Mutating a nanobody against a Streptomyces DUF2511 protein

The target is a DUF2511 domain-containing protein from Streptomyces, or possibly one domain of it: MRTTTPGAAVAAALLLALTTTACTEEEPENEPLPVSSRDFPDGQWPFTVDAGNLTCEEVSVGTALLLEVGGTTYVLNGPATILAEEMGWERMHLIWADDPADSRNKIPTTAVENYAKEHC

The starting nanobody, numbered sequentially along its chain, is the first parent sequence: QVQLQESGGGLVQAGGSLTLSCAVSGLTFSPVGMGWFRQAPGKEREFVAAITWRRGTTYYTDSVKGRFTISRDNAKNTVFLQMNSLKPEDTAVYYCAAIISIRRSSYYLESSYKYWGQGTQVTVSS

Structure prediction before any mutation:
Amino acid sequence: MRTTTPGAAVAAALLLALTTTACTEEEPENEPLPVSSRDFPDGQWPFTVDAGNLTCEEVSVGTALLLEVGGTTYVLNGPATILAEEMGWERMHLIWADDPADSRNKIPTTAVENYAKEHC
Amino acid sequence: QVQLQESGGGLVQAGGSLTLSCAVSGLTFSPVGMGWFRQAPGKEREFVAAITWRRGTTYYTDSVKGRFTISRDNAKNTVFLQMNSLKPEDTAVYYCAAIISIRRSSYYLESSYKYWGQGTQVTVSS
């Protein structure tokens, strides 16, 4: 079963055939997504660090959402948190910023989670 | 303590067959997938085959396609490698390995595999 890339020069008739070849299906790699506080509206960046790399990884209990900062990987959602100890990932609270309007609350992570989902 | 234990290696004549198995113990959560790698003397370890745990999708390096078959038994936490039409160049230590967390399309990369067995020797004589 073979999928061809969009815009390939192969004639239309060949695009209807799926076959096994040296290269199987092409998929955009799930590369780390550079993100920074500047990518978000004021007040919606929830971290005490200014930037990092977002990644999404499949684990047995779902999709783990992760932020990599300077060699440390922080969990951003439930599936990542469940695997944190086994994988050596750090808990989000270490970089989770207080809401400047009310220090008893944290800035919600919703904007970052939604941003990341477009790349998972 | 997660442990992967390979078995089924040995000496076989060219054209022969062997079945490797790898039992996994100690996992709290199912793996995402499992694979086999091999290392011939003086060479880098190379990917052989992988299977995803939920869907059973398989991946093979080109040199073994049509000759090797990877399979799993989820109930026994065991993965198998059926090796047919063996050639002297298949001589290597074979390692099973388990993926707990994976980025898309990276089943062939050693870095995707968190846990590794100790290896089993396969020797194919002419």
């Amino acid at each position: 079963m073979r999928t061809t890339t969009p815009g390939a020069a192969v004639a239309a008739a060949l695009l209807l055939a799926l076959t096994t070849t040296a290269c199987t299906e092409e998929e955009p790699e799930n590369e780390p997504l550079p993100v920074s506080s500047r990518d978000f509206p004021d007040g919606q960046w929830p971290f005490t660090v200014d930037a990092g790399n977002l990644t999404c990884e499949e684990v047995s209990v779902g999709t783990a959402l992760l932020l990599e900062v300077g060699g440390t990987t922080y969990v951003l959602n439930g599936p990542a948190t469940i695997l944190a100890e086994e994988m050596g990932w750090e808990r989000m609270h270490l970089i989770w910023a207080d809401d400047p309007a009310d220090s008893r609350n944290k800035i919600p992570t919703t904007a970052v989670e939604n941003y990341a989902k477009e790349h998972c | 303590q997660v442990q992967l234990q390979e078995s089924g290696g040995g000496l076989v004549q060219a054209g022969g067959s062997l079945t490797l198995s790898c039992a996994v113990s100690g996992l709290t959560f199912s793996p995402v997938g499992m694979g086999w790698f091999r290392q011939a003397p003086g060479k880098e370890r190379e990917f052989v085959a992988a299977i995803t745990w939920r869907r059973g999708t398989t991946y093979y390096t080109d040199s073994v396609k049509g000759r090797f078959t990877i399979s799993r038994d989820n109930a026994k936490n065991t993965v198998f490698l059926q090796m047919n039409s063996l050639k002297p160049e298949d001589t290597a230590v074979y390692y099973c390995a388990a993926i707990i967390s994976i980025r898309r399309s990276s089943y062939y990369l050693e870095s995707s595999y968190k846990y590794w067995g100790q290896g089993t020797q396969v020797t194919v004589s002419s």

All structures here are computed, and each mutation's effect is inferred from the modelled interface rather than measured.

1. Problem: The binder's Val32, in CDR1, rests against target Glu58 and Val59, its Trp53, in CDR2, has no lasting contact, and its Ile102, in CDR3, hydrogen-bonds backbone to backbone with target Glu58. What does V32L/W53S/I102P do? Solution: It is predicted to be strongly deleterious, with no reliable placement on the target, so the parent sequence stays. Proline lacks an amide hydrogen and could disturb the backbone pairing, though any of the mutations may be responsible.

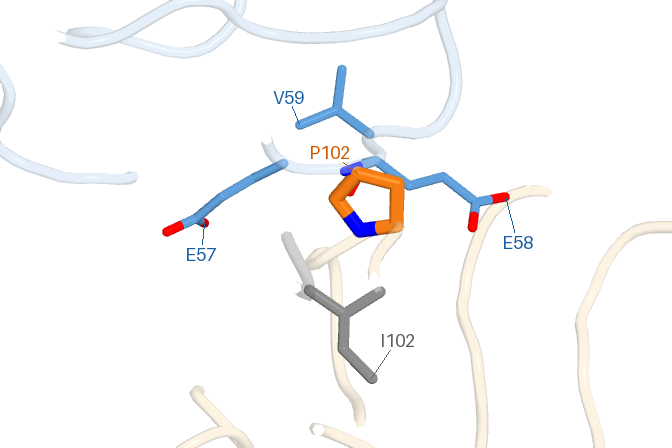
I102P overlaid on the parent's pose near target Glu57, Glu58 and Val59, with the old side chain gray, the new one orange and target residues blue. Dashes in these pictures mark polar contacts in a single prediction; only those that persist from model to model count as bonds in the text.

2. Problem: The binder's Phe29 lies against target Val61, Ile82 and Leu83, while its Tyr115 touches and hydrogen-bonds to target Glu86. How does F29I/Y115E fare? Solution: Predicted affinity is far lower, and no dependable complex emerges. Glutamate at 115 would face another carboxylate, so repulsion is plausible, but its effect cannot be separated from that of F29I.

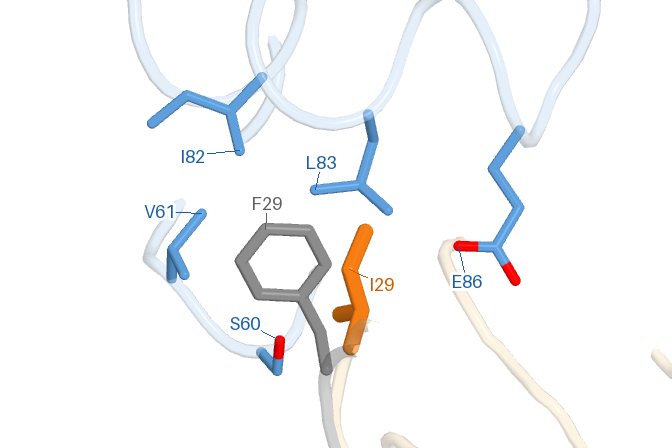
F29I overlaid on the parent's pose beside target Val61, Ile82 and Leu83.

3. Problem: I102N/K114R changes the binder residue paired with target Glu58 and a lysine that touches target Glu86 and Met87, hydrogen-bonding to the Glu86 backbone. Is this tolerated? Solution: The candidate is expected to reduce affinity sharply, and its position on the target is uncertain. The backbone atoms and positive charge both survive, which suggests that side-chain shape or backbone preference matters too.

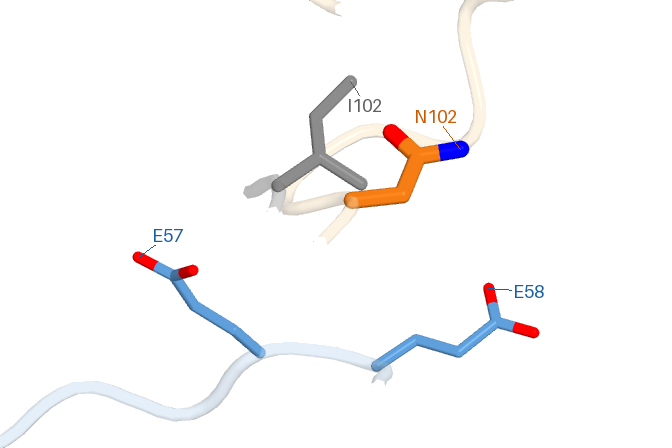
I102N beside target Glu57 and Glu58.

4. Problem: The binder's Arg103 forms a salt bridge with target Glu57 and leans on Pro32 and Thr55. What follows from F29Y/R103M/Y115F, which also alters the rings contacting target Ile82 and Glu86? Solution: The predicted effect is strongly negative, leaving no trustworthy binding arrangement. Methionine lacks the charge and phenylalanine the hydroxyl, so losing polar partners for the target's glutamates is a likely cause.

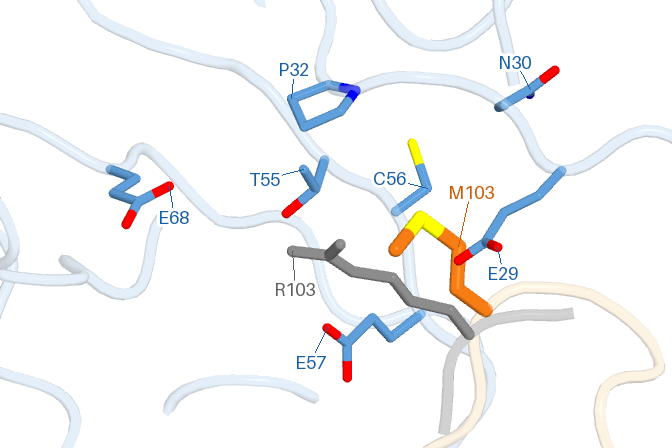
R103M among target Pro32, Thr55 and Glu57.

5. Problem: R103Y/Y115N puts side chains capable of hydrogen bonding where the binder meets target Glu57 and Glu86. Can they stand in for the originals? Solution: The pair is predicted to diminish binding greatly, and docking is unresolved. Tyrosine cannot form a salt bridge, and asparagine may be too short to reach Glu86.

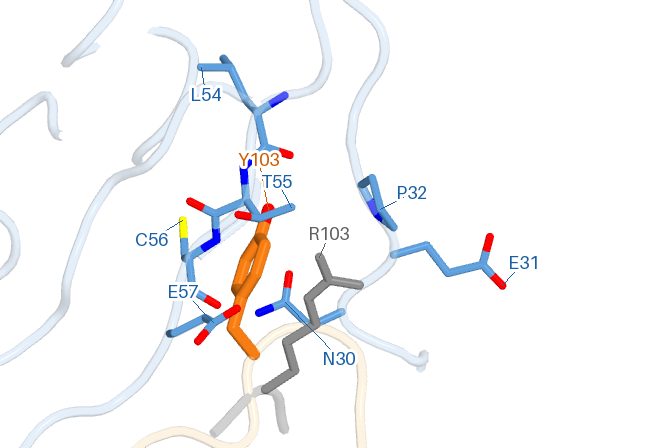
R103Y overlaid on the parent's pose near target Pro32, Thr55 and Glu57.

6. Problem: The binder's Ile100 contacts target Met87, its Ser101 hydrogen-bonds to target Glu57 while touching Met87 and Trp89, and its Val32 meets target Val59. What happens with V32H/I100F/S101R? Solution: Predicted affinity falls steeply, without a credible bound structure. All three side chains grow, so crowding may outweigh any attraction between arginine and the acidic surface.

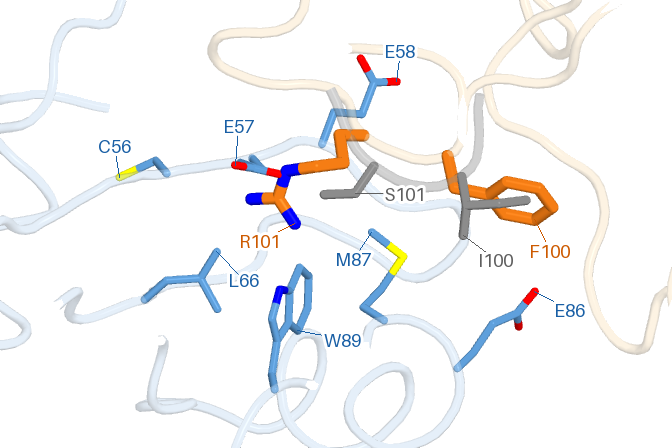
S101R and I100F overlaid on the parent's pose near target Glu57, Met87 and Trp89.

7. Problem: F29S/I102V/Y107K replaces the binder's ring on target Ile82 and Leu83, its backbone partner for target Glu58, and a tyrosine that only grazes Glu58. What is the result? Solution: The candidate is predicted to be highly deleterious, with no settled orientation. A lysine near a glutamate is evidently no guarantee of improvement, and the contacts do not reveal which mutation does the damage.

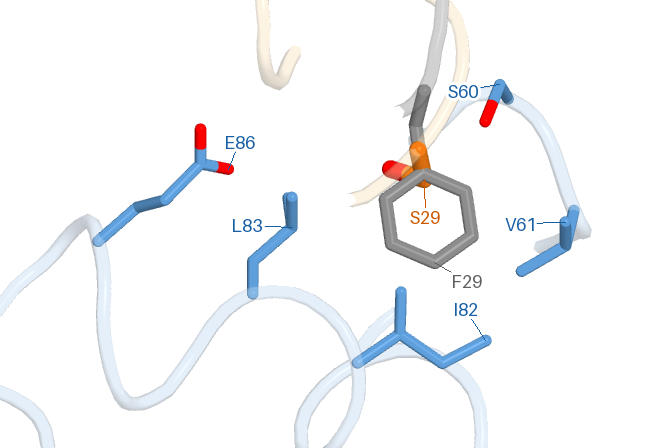
F29S beside target Val61, Ile82 and Leu83.

8. Problem: How does F29Q/I102Y/R103H compare, given that these binder positions meet target Leu83, Glu58 and Glu57, respectively? Solution: It is expected to reduce affinity severely, and the model cannot place it convincingly. Histidine is shorter than arginine and mostly neutral, probably forfeiting the salt bridge, while the other substitutions may add to the cost.

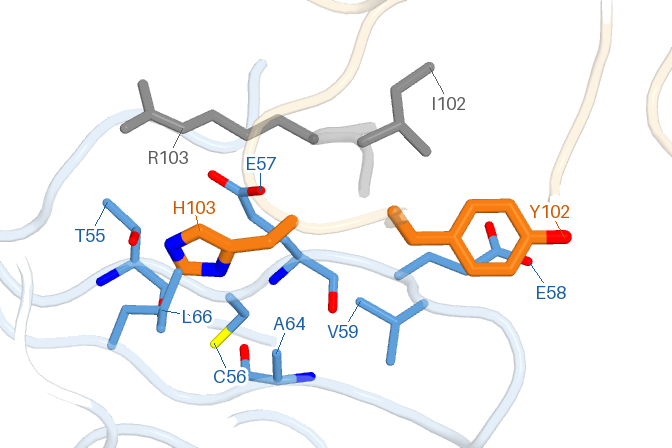
R103H and I102Y overlaid on the parent's pose near target Thr55, Glu57 and Glu58.

9. Problem: The binder's Ile100 sits against target Met87, and its Arg104 just brushes target Pro28, Asn30 and Cys120. What does I100L/R104T change? Solution: The predicted effect is negative, so the parent sequence stands. Leu100 touches target Glu86 as well as Met87, and Thr104 grazes only Asn30. Elsewhere, binder Phe29 loses target Val61 and binder Ser101 loses Met87. The loops may shift slightly, or the arginine's charge may be missed on this acidic surface.

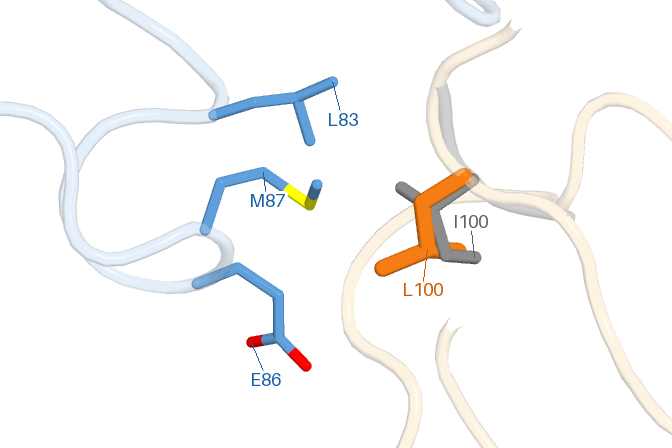
I100L beside target Leu83, Glu86 and Met87.

10. Problem: V32L/S101G/I102T enlarges the binder's contact with target Val59, removes the hydroxyl bonded to target Glu57 and alters the residue paired with Glu58. Does it help? Solution: Predicted affinity is much lower, and no clear binding mode appears. Glycine might loosen the loop and leave a gap beside target Trp89, but both other positions also change in earlier unfavorable candidates.

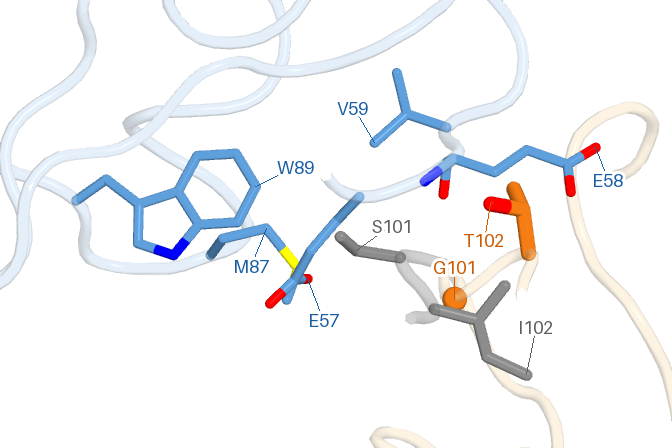
S101G and I102T overlaid on the parent's pose near target Glu57, Glu58 and Trp89.

11. Problem: The binder's Arg103 and Lys114 engage target Glu57 and Glu86, and its Val32 touches target Glu58 and Val59. What comes of V32L/R103G/K114S? Solution: This combination is predicted to diminish binding drastically, and the complex is poorly defined. Removing two long, positive side chains probably sacrifices both packing and electrostatic attraction.

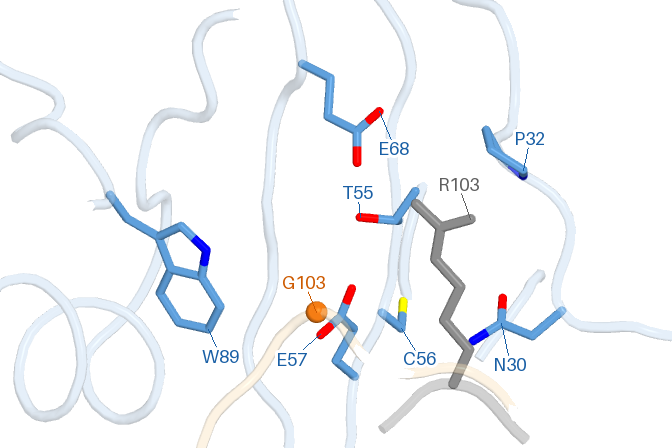
R103G overlaid on the parent's pose near target Pro32, Thr55 and Glu57.

12. Problem: V32I/R103V/K114R makes conservative swaps at the binder's contacts with target Val59 and Glu86, and puts valine opposite target Glu57. How does it do? Solution: The predicted effect is again strongly negative, with no reliable docking. Valine has neither arginine's reach nor its charge, although the conservative swaps cannot be assumed harmless.

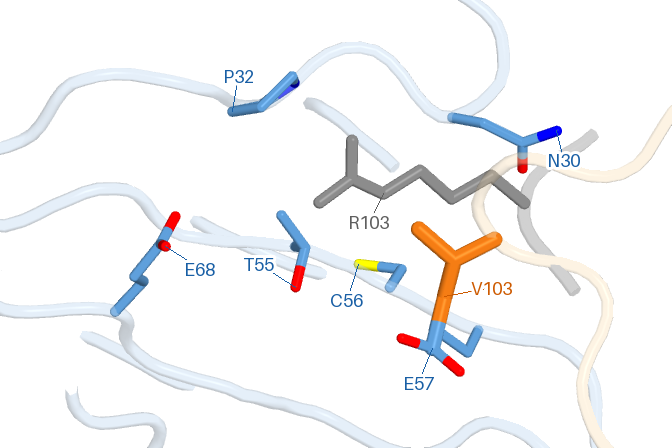
R103V among target Pro32, Thr55 and Glu57.

13. Problem: The binder's Met34 has no persistent target contact, whereas its Val32 meets target Val59 and its Arg103 meets target Glu57. What about V32L/M34A/R103L? Solution: The candidate is expected to reduce affinity greatly, and its placement remains doubtful. Leucine is another uncharged substitute for Arg103. Position 34 usually faces a nanobody's core, so alanine might also unsettle CDR1.

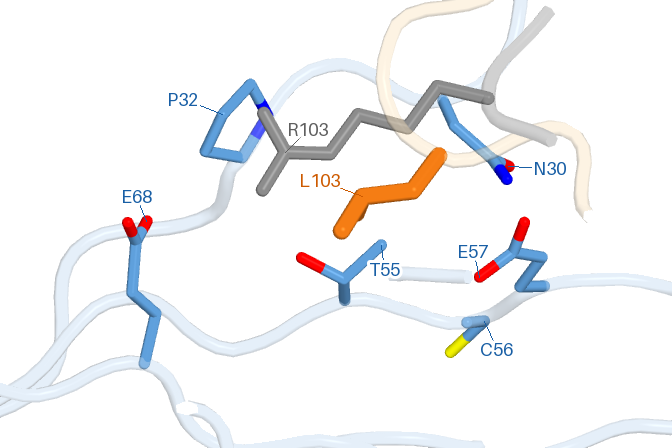
R103L among target Pro32, Thr55 and Glu57.

14. Problem: The binder's Ile99 makes no steady contact, and its Ser101 hydrogen-bonds to target Glu57 beside Met87 and Trp89. What does I99G/S101A do? Solution: It is predicted to be beneficial and becomes the parent sequence. Ala101 nestles against target Glu57 and Trp89, while Gly99 stays off the target. Binder Ile100 gains contact with target Glu86, and hydrogen bonds form from binder Arg104 to the target's Cys120 backbone and from binder Tyr107 to target Glu58. Binder Ser30 loses its backbone hydrogen bond to target Ser60, and binder Tyr115 its packing against Glu86. The smaller residues may let CDR3 settle differently, though neither can be credited alone.

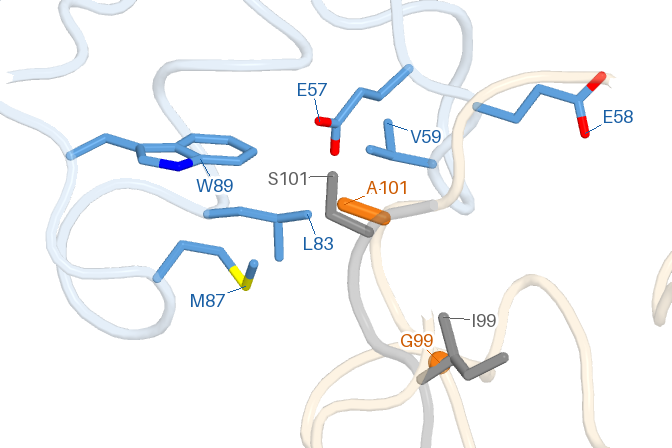
S101A and I99G near target Glu57, Met87 and Trp89.

15. Problem: In this parent, binder Val32 contacts target Glu58 and Val59, binder Arg54 skims target Ser60, and binder Ala101 meets target Glu57 and Trp89. How does V32N/R54S/A101S fare? Solution: Predicted affinity is far lower, with no dependable bound structure, so the parent sequence is kept. Serine at 101 is compatible with docking in the starting design, which casts suspicion on polar Asn32 or the lost arginine, though serine might suit the Gly99 loop less well.

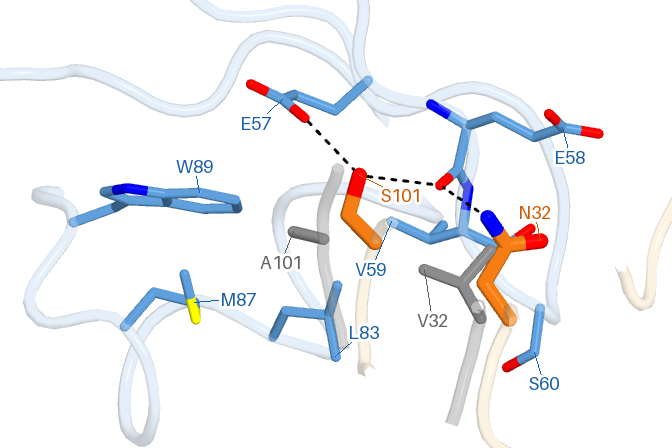
A101S and V32N near target Glu57, Val59 and Trp89.

16. Problem: The binder's Phe29 now rests on target Ile82 and Leu83, its Ser105 scarcely reaches target Glu27, and its Tyr108 has no lasting contact. What follows from F29H/S105D/Y108V? Solution: The candidate is predicted to boost binding and becomes the parent sequence. His29 only grazes target Ser60 and Ile82, Asp105 lies near the like-charged target Glu29, and Val108 stays clear of the target. These contacts do not explain the gain, but they suggest that Phe29's hydrophobic packing is dispensable here.

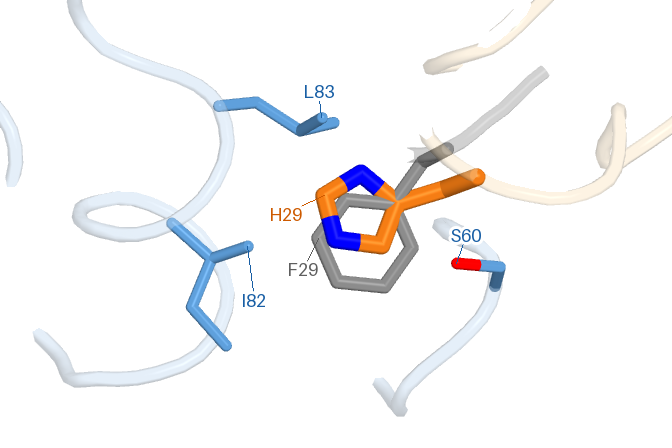
F29H beside target Ser60, Ile82 and Leu83.

17. Problem: The binder's Leu27 lightly touches target Glu86, and its Ile102 still pairs with the backbone of target Glu58. What is the effect of L27V/I102R? Solution: It is predicted to be strongly deleterious, without a convincing complex, and is dropped. As with the other replacements at 102, isoleucine's shape may be needed to support the pairing, although L27V could contribute.

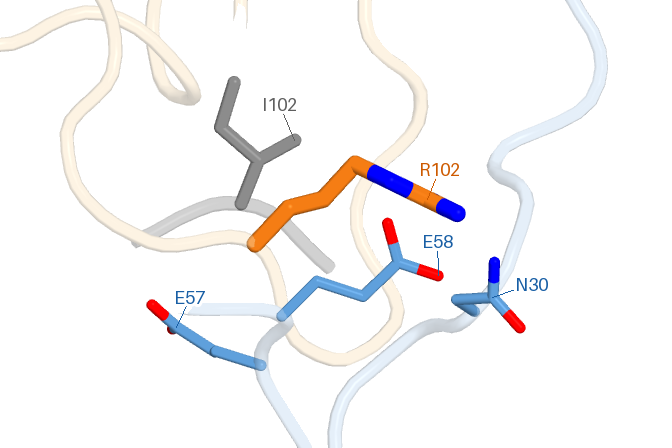
I102R overlaid on the parent's pose near target Asn30, Glu57 and Glu58.

The best design is candidate 16, carrying F29H/I99G/S101A/S105D/Y108V. Its predicted affinity is much higher than that of the starting nanobody, although the modelled interface is only moderately confident.

Its sequence is: QVQLQESGGGLVQAGGSLTLSCAVSGLTHSPVGMGWFRQAPGKEREFVAAITWRRGTTYYTDSVKGRFTISRDNAKNTVFLQMNSLKPEDTAVYYCAAGIAIRRDSYVLESSYKYWGQGTQVTVSS

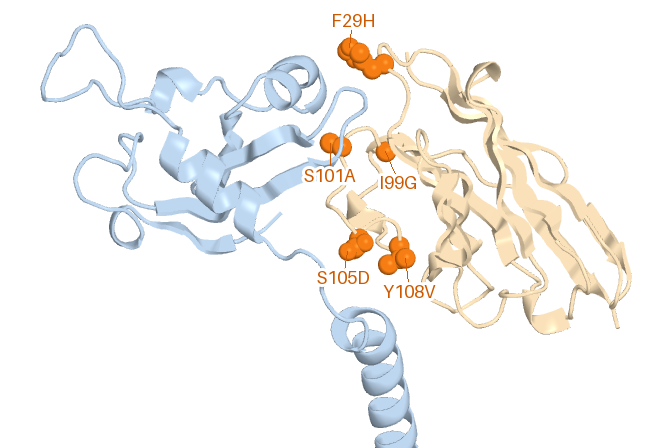
The final complex, with the target pale blue, the binder pale orange and side chains that differ from the start as orange spheres.

What does this target want? The predictions favor a CDR3 that pairs with the target's strand at Glu58 and reaches the helix bearing Glu86 and Met87. On the binder, they favor branched hydrophobic residues at Val32, against target Glu58 and Val59; at Ile100, against Glu86 and Met87; and at Ile102, which makes the backbone pairing. Small Ala101, accompanied by Gly99, fits beside target Glu57 and Trp89.

Long, positive side chains and hydrogen-bond donors complete the modelled interface. Binder Arg103 ends up against target Asn30 and Pro32, without its original salt bridge. Binder Arg104 forms a salt bridge with target Glu58 and hydrogen-bonds to Asn30 and Cys120. Binder Lys114 lies along target Glu86 and Met87, while binder Tyr107 and Tyr115 hydrogen-bond to target Glu58 and Glu86, respectively.

The predictions argue against bulk at binder position 101 and against replacing Val32, Ile102, Arg103, Lys114 or Tyr115, even with similar residues. Every candidate combines mutations, however, so these preferences for individual positions remain inferences.